Single-residue mutations in a nanobody against a TfoX N-terminal domain-containing protein

The target was a TfoX N-terminal domain-containing protein from an unclassified member of the Acidobacteriota; the sequence used may be one domain of a longer protein.

Target sequence: MKPKKKAAKTKSKRPKMPKWFPVDDEMKELSAMLEKEVSDWPGVSKRPMFGYQGLYRDGAIFAALPRSRAMKSPRSLMFKFASMSSELLDSAKKDSRIDTISGVPGPGWFLFEMDDASAMQSALGWLGRAYEAAPK

The binder was a nanobody, a single antibody domain of 117 residues. Its residues are numbered sequentially along the chain, not by an antibody scheme.

Starting nanobody sequence: QVQLQESGGGLVQAGGSLRLSCKASGITVRFYVMTWYRQAPGKERELVALITTRDNTLTVDSVKGRFTISRDNVQNTVYLEMNNLKPEDTAVYYCNALSAPRFLDYWGQGTQVTVSS

The two are predicted to dock like this:
Amino acid sequence: MKPKKKAAKTKSKRPKMPKWFPVDDEMKELSAMLEKEVSDWPGVSKRPMFGYQGLYRDGAIFAALPRSRAMKSPRSLMFKFASMSSELLDSAKKDSRIDTISGVPGPGWFLFEMDDASAMQSALGWLGRAYEAAPK
Amino acid sequence: QVQLQESGGGLVQAGGSLRLSCKASGITVRFYVMTWYRQAPGKERELVALITTRDNTLTVDSVKGRFTISRDNVQNTVYLEMNNLKPEDTAVYYCNALSAPRFLDYWGQGTQVTVSS
Repeated sequence: MKPKKKAAKTKSKRPKMPKWFPVDDEMKELSAMLEKEVSDWPGVSKRPMFGYQGLYRDGAIFAALPRSRAMKSPRSLMFKFASMSSELLDSAKKDSRIDTISGVPGPGWFLFEMDDASAMQSALGWLGRAYEAAPK
Repeated sequence: QVQLQESGGGLVQAGGSLRLSCKASGITVRFYVMTWYRQAPGKERELVALITTRDNTLTVDSVKGRFTISRDNVQNTVYLEMNNLKPEDTAVYYCNALSAPRFLDYWGQGTQVTVSS
């Protein structure tokens, strides 16, 4: 009997789970400021998630802000488009703070890197776009 | 018409102080996220300080501890208090008012700040 091929171990098909990071006090403060600002938008409700605060417009999730941990970096937040025009996708690809490639945590989700206070207005802008695109 | 008018710029020696004002008309600053930006010659415009509709403030690391943003809702004016100024702070400073979630914003014409060594 000839030897078996050993390539099976190197052909893992399991998706690589994103690494989770604890968030520091500065990121907690930035997330809390974003949450307070967004909470005043019409129809917004909030529900806790594992390590995040989920944001909903009329029952449809459009964002998740880290409270204790974050995906792929200690400074990431997430927003969701139920559908995204090619114009919005092109804009997202040009924004160096947005990860359009990883596909985590799932379809329609994008990661945004909150590197420091300079990112605040950009983060509000993208959260507003996700909020406006949320299905009714 | 929405207008944002910056004032208070000028020439100052390093270590000095200036207070910039942004007087608004046509909007009520209380309902806007107000931001100071600056742009030095040949550089990209950059955020300096921001105040939210809930009066939470942020400053970028390069000016933290030296610059303070504030808002006077009675005078409909936003301020940037700048202390311990450095030559690197030389720029045109712009006021911005952001209406979210629609992401519609307004800009002032800018005021020059020049810090001599």

The site on the target was mostly helical. One stretch, from L30 to D40, offered the hydrophobic side chains L30 and M33 alongside the charged K36, E37 and D40, and ended beside W41 in a loop. A second stretch, from A117 to E132, supplied A117, M120, Q121 and L124, then G125, G128, R129, Y131 and E132. The surface was therefore mixed: greasy patches bordered by charge, with acidic groups prominent on the first stretch.

In the starting model, all three binder loops took part. From CDR1, V33 touched target E37 and L124. From CDR2, L50 and L58 covered the hydrophobic patch around target M120, T53 hydrogen-bonded to target E37, and R54 formed a salt bridge with target D40. From CDR3, L98 lay against target Q121, A100 and P101 met target W41, and F103 rested on target G125. Framework residue Y37 and CDR3 residue N96 each hydrogen-bonded to target Q121.

Structures and effects alike were computed, the effects by comparing modelled interfaces, and nothing was measured. Each candidate carried one mutation and was judged against the running best, which it replaced only if its predicted affinity was higher.

1. The first candidate carried T53->H in CDR2. Predicted affinity decreased sharply, and the starting design remained the running best. T53 had made hydrogen bonds to target E37 through both its backbone and its side chain, and had also lain against that residue. The model could not place H53 with confidence, so its contacts are unknown. The bulk of histidine may have been too much for a spot occupied by a small polar residue.

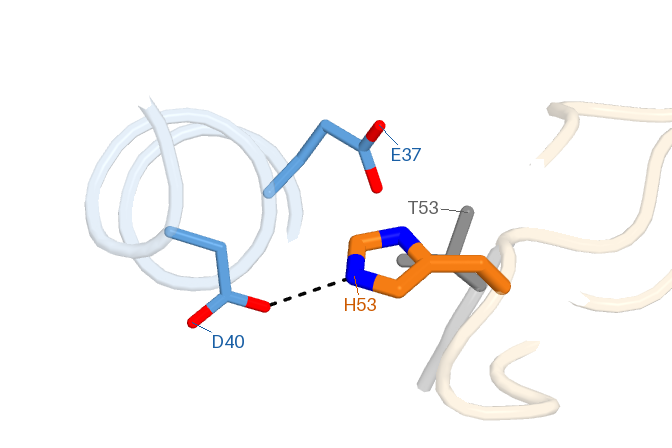
Close-up of T53->H with target residues E37 and D40; the old side chain is gray, the new one orange and the target's residues blue. Dashes in these pictures mark polar contacts in a single prediction; the discussion ignores those that don't recur across predictions.

2. V33->P, in CDR1, was strongly disfavored by the calculation, so V33 was retained. The contacts do not account for this: valine touched target E37 and L124, and proline touched the same two residues. Proline's ring restricts the backbone, which may have strained the loop, although the modelled contacts neither confirm nor exclude it.

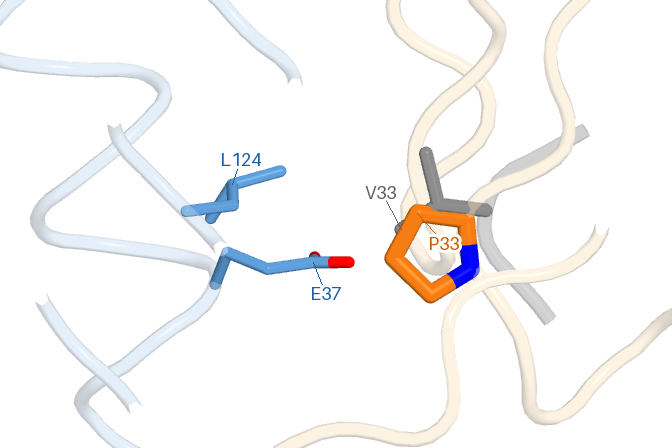
Close-up of V33->P with target residues E37 and L124.

3. In CDR3, L98->E had a large negative predicted effect, and the running best stayed as it was. L98 had rested against target Q121. The replacement had no reliably modelled position, so no new contact can be assigned to it. A plausible reason is that a charged side chain is a poor substitute for a hydrophobic one where leucine had been packed.

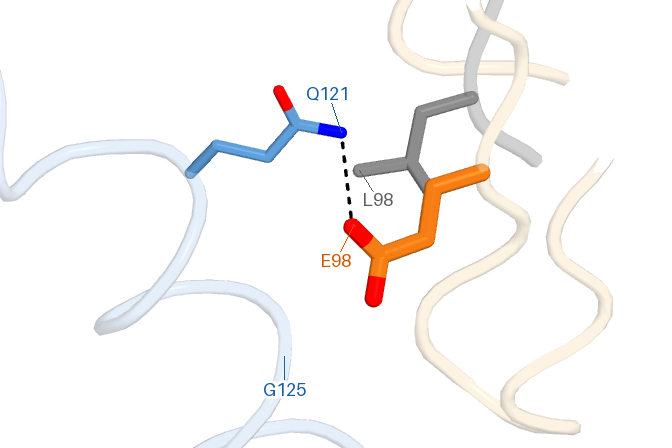
Close-up of L98->E with target residues Q121 and G125.

4. For L58->I, in CDR2, predicted affinity was essentially unchanged, and the mutation was not carried forward. L58 had covered target L30, M33, A117 and M120; I58 kept the first three and lost M120. Isoleucine is as large and as hydrophobic as leucine, which probably explains why the patch accepted it despite the missing contact.

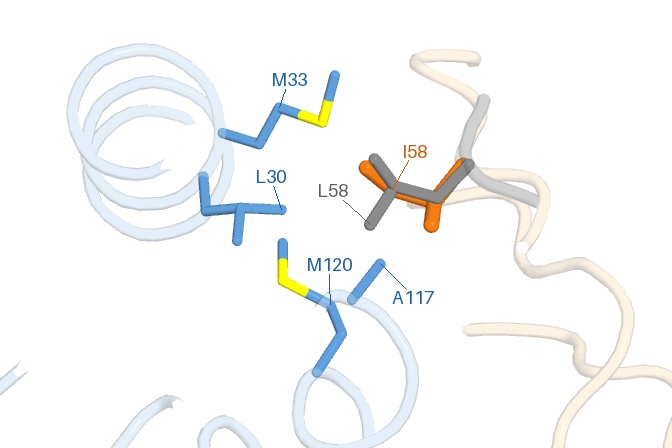
Close-up of L58->I with target residues L30, M33, A117 and M120.

5. T52->R placed a long, positively charged side chain in CDR2. The calculation disfavored it by a wide margin, and T52 was kept. The threonine had made only slight contact with target M33 and E37. The arginine could not be positioned confidently, so there is no evidence that it paired with the acidic E37. Its much greater size may simply have been hard to accommodate.

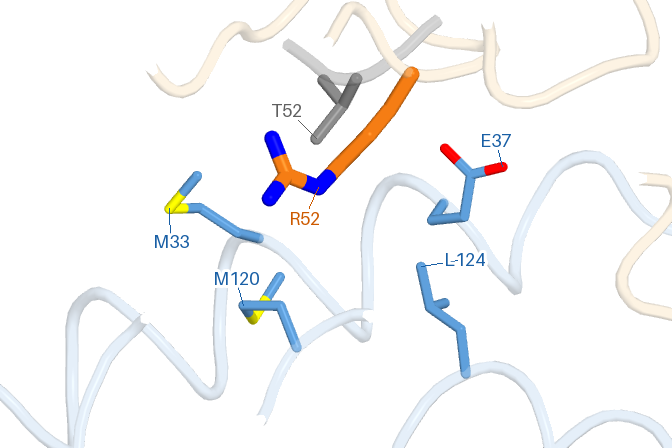
Close-up of T52->R with target residues M33, E37, M120 and L124.

6. T59->Y, at the far end of CDR2, left predicted affinity about where it was, and the running best did not change. T59 had only grazed target A117, and Y59 did no more. The larger aromatic ring apparently found no additional surface on the target, which fits the neutral result.

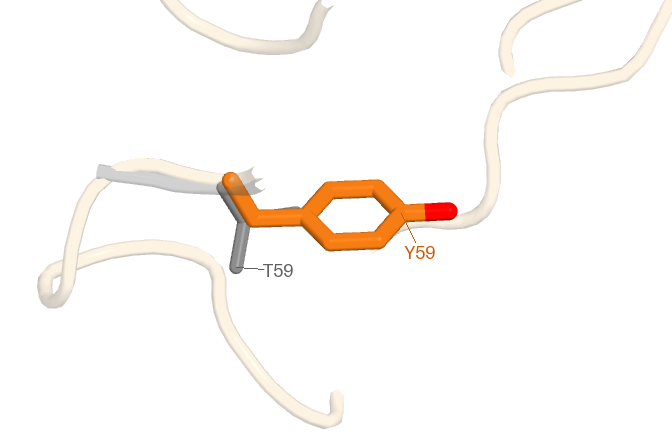
Close-up of T59->Y, with no target residue close enough to be drawn.

7. R54->E reversed a charge in CDR2. Predicted affinity decreased, though less severely than in the worst cases so far, and R54 stayed in the running best. The arginine had formed a salt bridge with target D40. The glutamate instead lay against target K36 and placed a second negative charge near D40. Exchange of an attraction for a repulsion is the likely cause, and proximity to the lysine did not compensate.

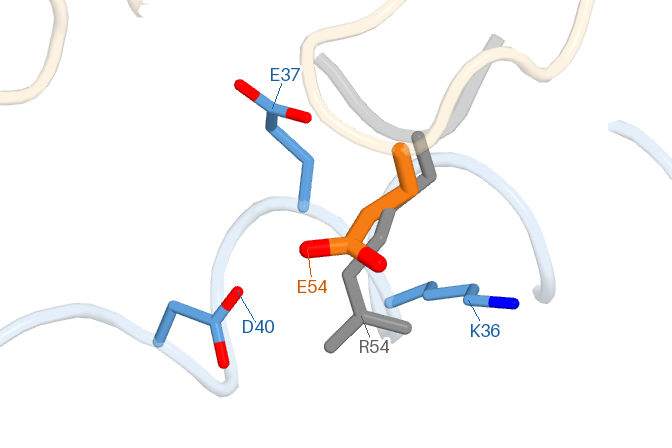
Close-up of R54->E with target residues K36, E37 and D40.

8. With L50->D, also in CDR2, the predicted effect was strongly negative, and L50 was retained. Leucine had packed against target M120, a hydrophobic partner. No dependable position was obtained for the aspartate. Its small, charged side chain was probably unsuited to a place that had held a hydrophobic contact.

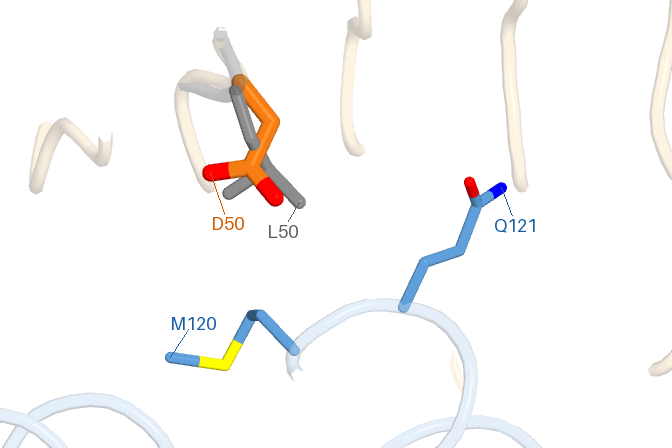
Close-up of L50->D, laid onto the earlier design's pose, with target residues M120 and Q121.

9. P101->A, in CDR3, was favored by the calculation, and the mutated design became the running best. Proline had touched target W41 and Y131, and the smaller alanine touched both as well. The visible difference was next door, where binder A100 added target L124 to its existing contact with W41. Removal of the rigid proline may have let the loop settle slightly better, but this remains an inference.

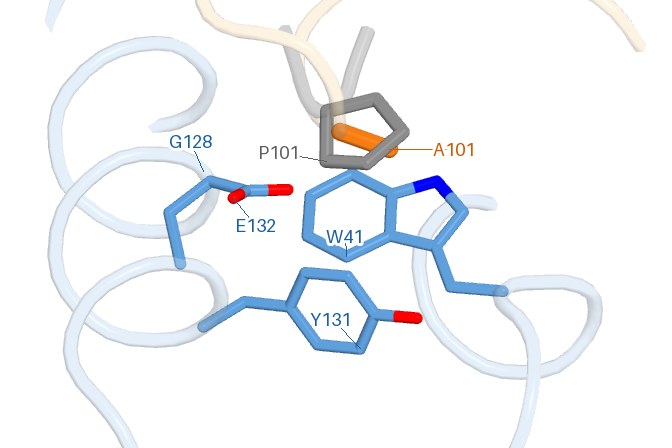
Close-up of P101->A with target residues W41, G128, Y131 and E132.

10. L98->I returned to the CDR3 position tested earlier with glutamate. Predicted affinity again fell steeply, and the running best, now carrying A101, was unchanged. L98 had contacted target Q121, whereas I98 had no confident placement. Loss of hydrophobicity cannot be the explanation here. Isoleucine branches closer to the backbone than leucine does, so the position may be sensitive to side-chain shape as well as polarity.

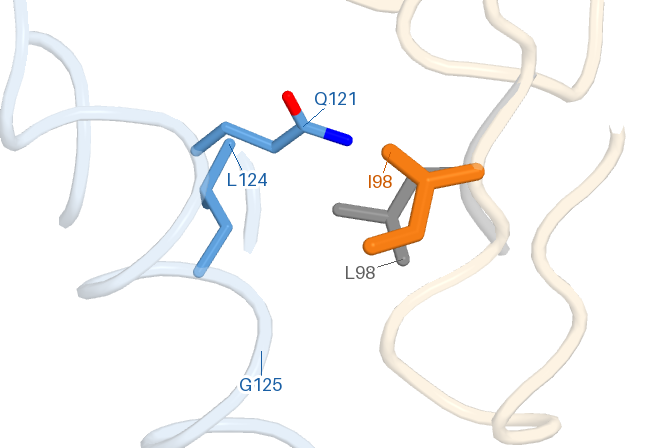
Close-up of L98->I with target residues Q121, L124 and G125.

11. A100->Q enlarged a small CDR3 residue and made it polar. It was heavily disfavored, and A100 was kept. The alanine had touched target W41 and L124; the glutamine kept W41 but lost L124. Nearby, binder L98 picked up L124 while binder A101 lost its contact with W41. The longer side chain probably disturbed a closely packed part of the loop.

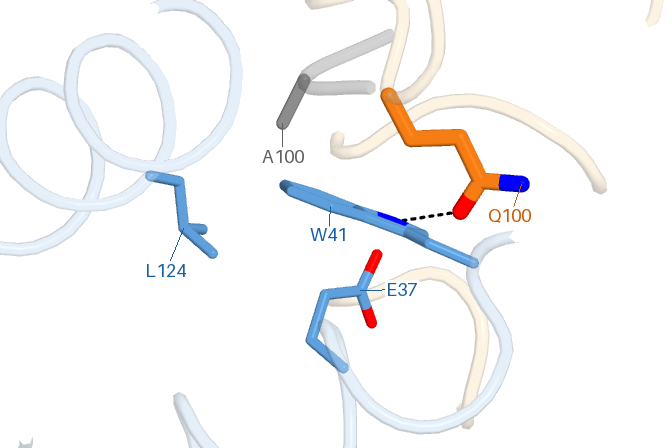
Close-up of A100->Q with target residues E37, W41 and L124.

12. For N56->L, in CDR2, the predicted effect was positive, and the mutation joined A101 in the running best. N56 had rested on target M33. L56 kept that contact and also reached target K36. A hydrophobic side chain is a more natural partner for methionine than a polar asparagine, which may account for the gain.

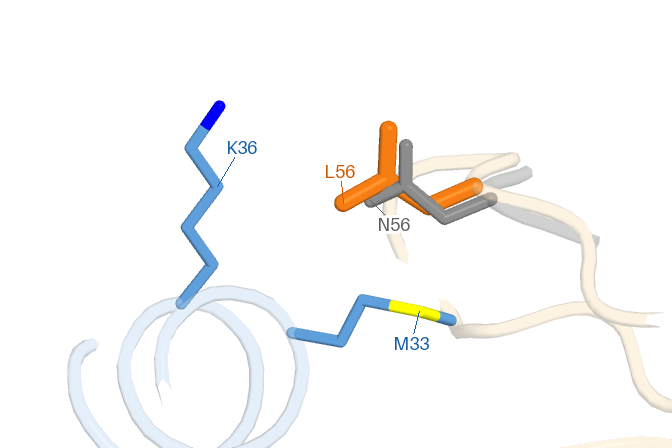
Close-up of N56->L with target residues M33 and K36.

13. F103->L replaced an aromatic CDR3 side chain with a smaller aliphatic one. Predicted affinity increased, and L103 was carried forward. In the preceding running best, F103 had lain against target G125 and R129. L103 kept R129, gave up G125 and gained G128 and E132. The more compact side chain may have fitted this stretch of helix better, though the exchange of contacts does not prove it.

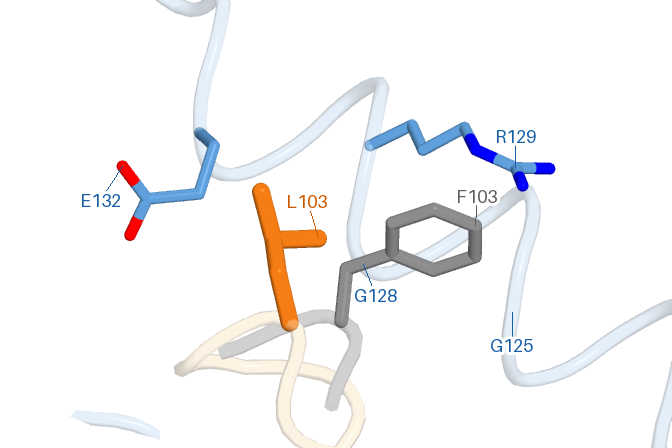
Close-up of F103->L with target residues G125, G128, R129 and E132.

14. L50->I, at the CDR2 position where aspartate had been tested, produced no meaningful change in predicted affinity, and L50 remained. Leucine had touched target M120 and Q121; isoleucine kept only Q121. The similar size and hydrophobicity of the two residues probably offset the lost contact.

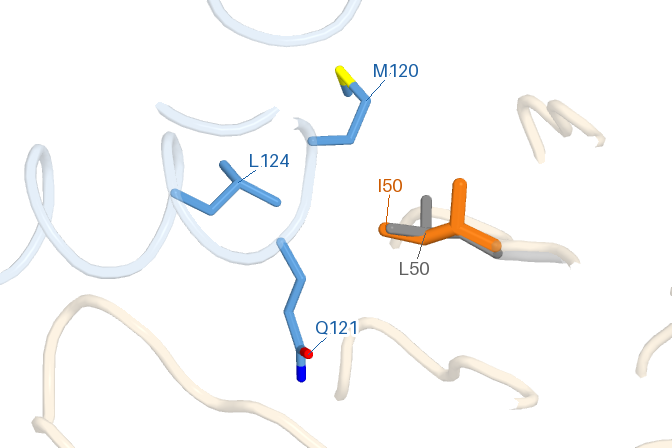
Close-up of L50->I with target residues M120, Q121 and L124.

15. L58->I was tested a second time, now alongside A101, L56 and L103. The predicted effect was again close to zero, and L58 stayed. This time I58 kept target M33, A117 and M120 but lost L30, whereas in the starting background it had lost M120. Either way, a similar hydrophobic side chain seemed to serve about as well.

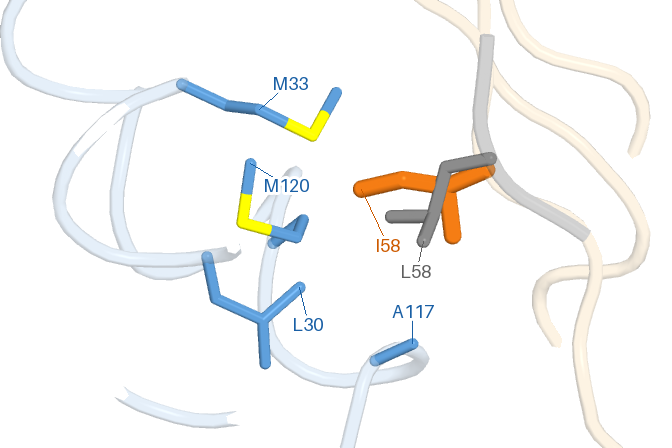
Close-up of L58->I with target residues L30, M33, A117 and M120.

16. A101->L enlarged the CDR3 residue that had replaced proline. It was neither favored nor disfavored by the calculation, so A101 was retained. L101 kept target W41 and Y131 and added P42, while binder L98 gained L124. These extra contacts brought no predicted benefit, and the model does not show why.

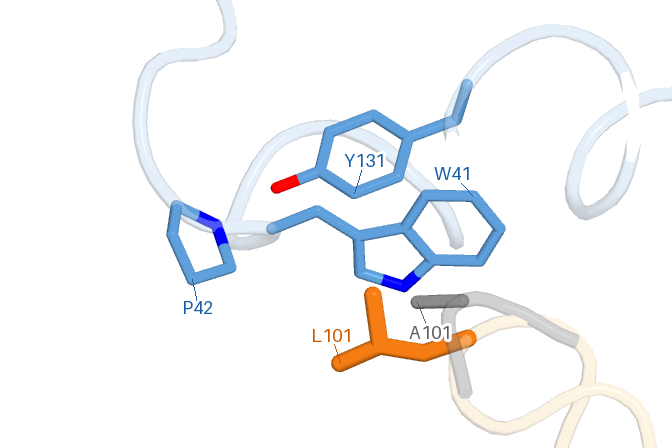
Close-up of A101->L with target residues W41, P42 and Y131.

17. R54->K kept the positive charge in CDR2. Predicted affinity held steady, and the running best kept its arginine. Both side chains formed a salt bridge with target D40. Together with the decrease seen for glutamate, this suggests that the charge matters more here than the particular residue carrying it.

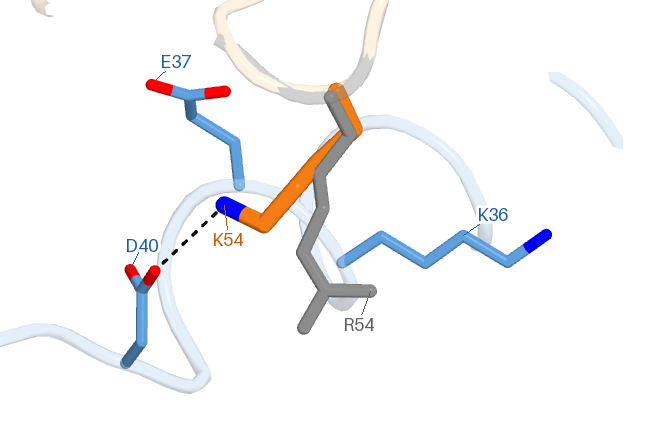
Close-up of R54->K with target residues K36, E37 and D40.

18. A101->S added a small polar group in CDR3. It made no appreciable difference to predicted affinity, and A101 was kept. Serine touched target W41 and Y131, just as alanine had. The close similarity in size, with the same contacts, fits the neutral result.

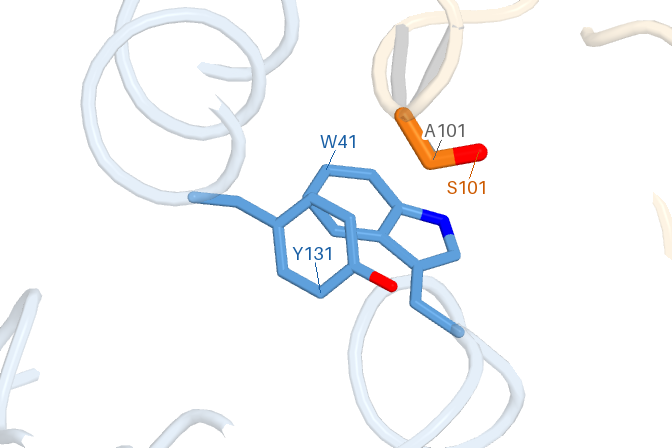
Close-up of A101->S with target residues W41 and Y131.

The overall best design was therefore the starting nanobody with P101->A, N56->L and F103->L. Its predicted affinity was much higher than that of the starting design, and its interface was modelled with confidence. Each of the three mutations was favored when added singly to the running best of the time. In the final model, L56 was in contact with target M33 but no longer with K36.

Final nanobody sequence: QVQLQESGGGLVQAGGSLRLSCKASGITVRFYVMTWYRQAPGKERELVALITTRDLTLTVDSVKGRFTISRDNVQNTVYLEMNNLKPEDTAVYYCNALSAARLLDYWGQGTQVTVSS

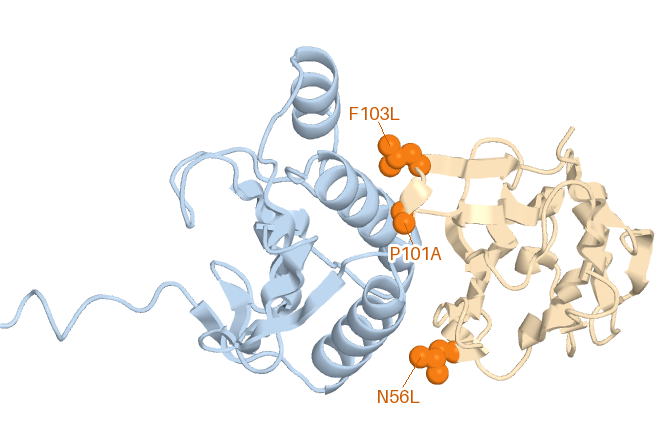
The whole final complex, with the target in pale blue, the binder in pale orange and the side chains that differ from the start as orange spheres.

The predictions favor a binder that matches the mixed character of this site. Facing target L30, M33, A117 and M120, positions 50 and 58 call for medium-sized hydrophobic side chains: leucine and isoleucine scored alike at both, while aspartate at 50 was strongly disfavored. Position 56, beside M33, favored leucine over asparagine. Near the acidic D40, position 54 needs a positive charge, from either arginine or lysine, and a negative one should be avoided. Threonine is the safest choice at 53, where it hydrogen-bonds to E37, and at 52, although only one replacement was tried at each.

In CDR3, leucine at 98 should be left alone, since both glutamate and isoleucine were strongly disfavored. Position 100 favors small alanine over glutamine. Position 101, against W41 and Y131, favored alanine over proline and then accepted serine or leucine equally, so added bulk there offers no expected gain. At 103, near R129 and E132, leucine was preferred to phenylalanine. Proline at 33 is best avoided, for reasons the contacts leave open. Y37 and N96, which hydrogen-bond to Q121, were never varied; keeping them is prudent, but their importance remains untested.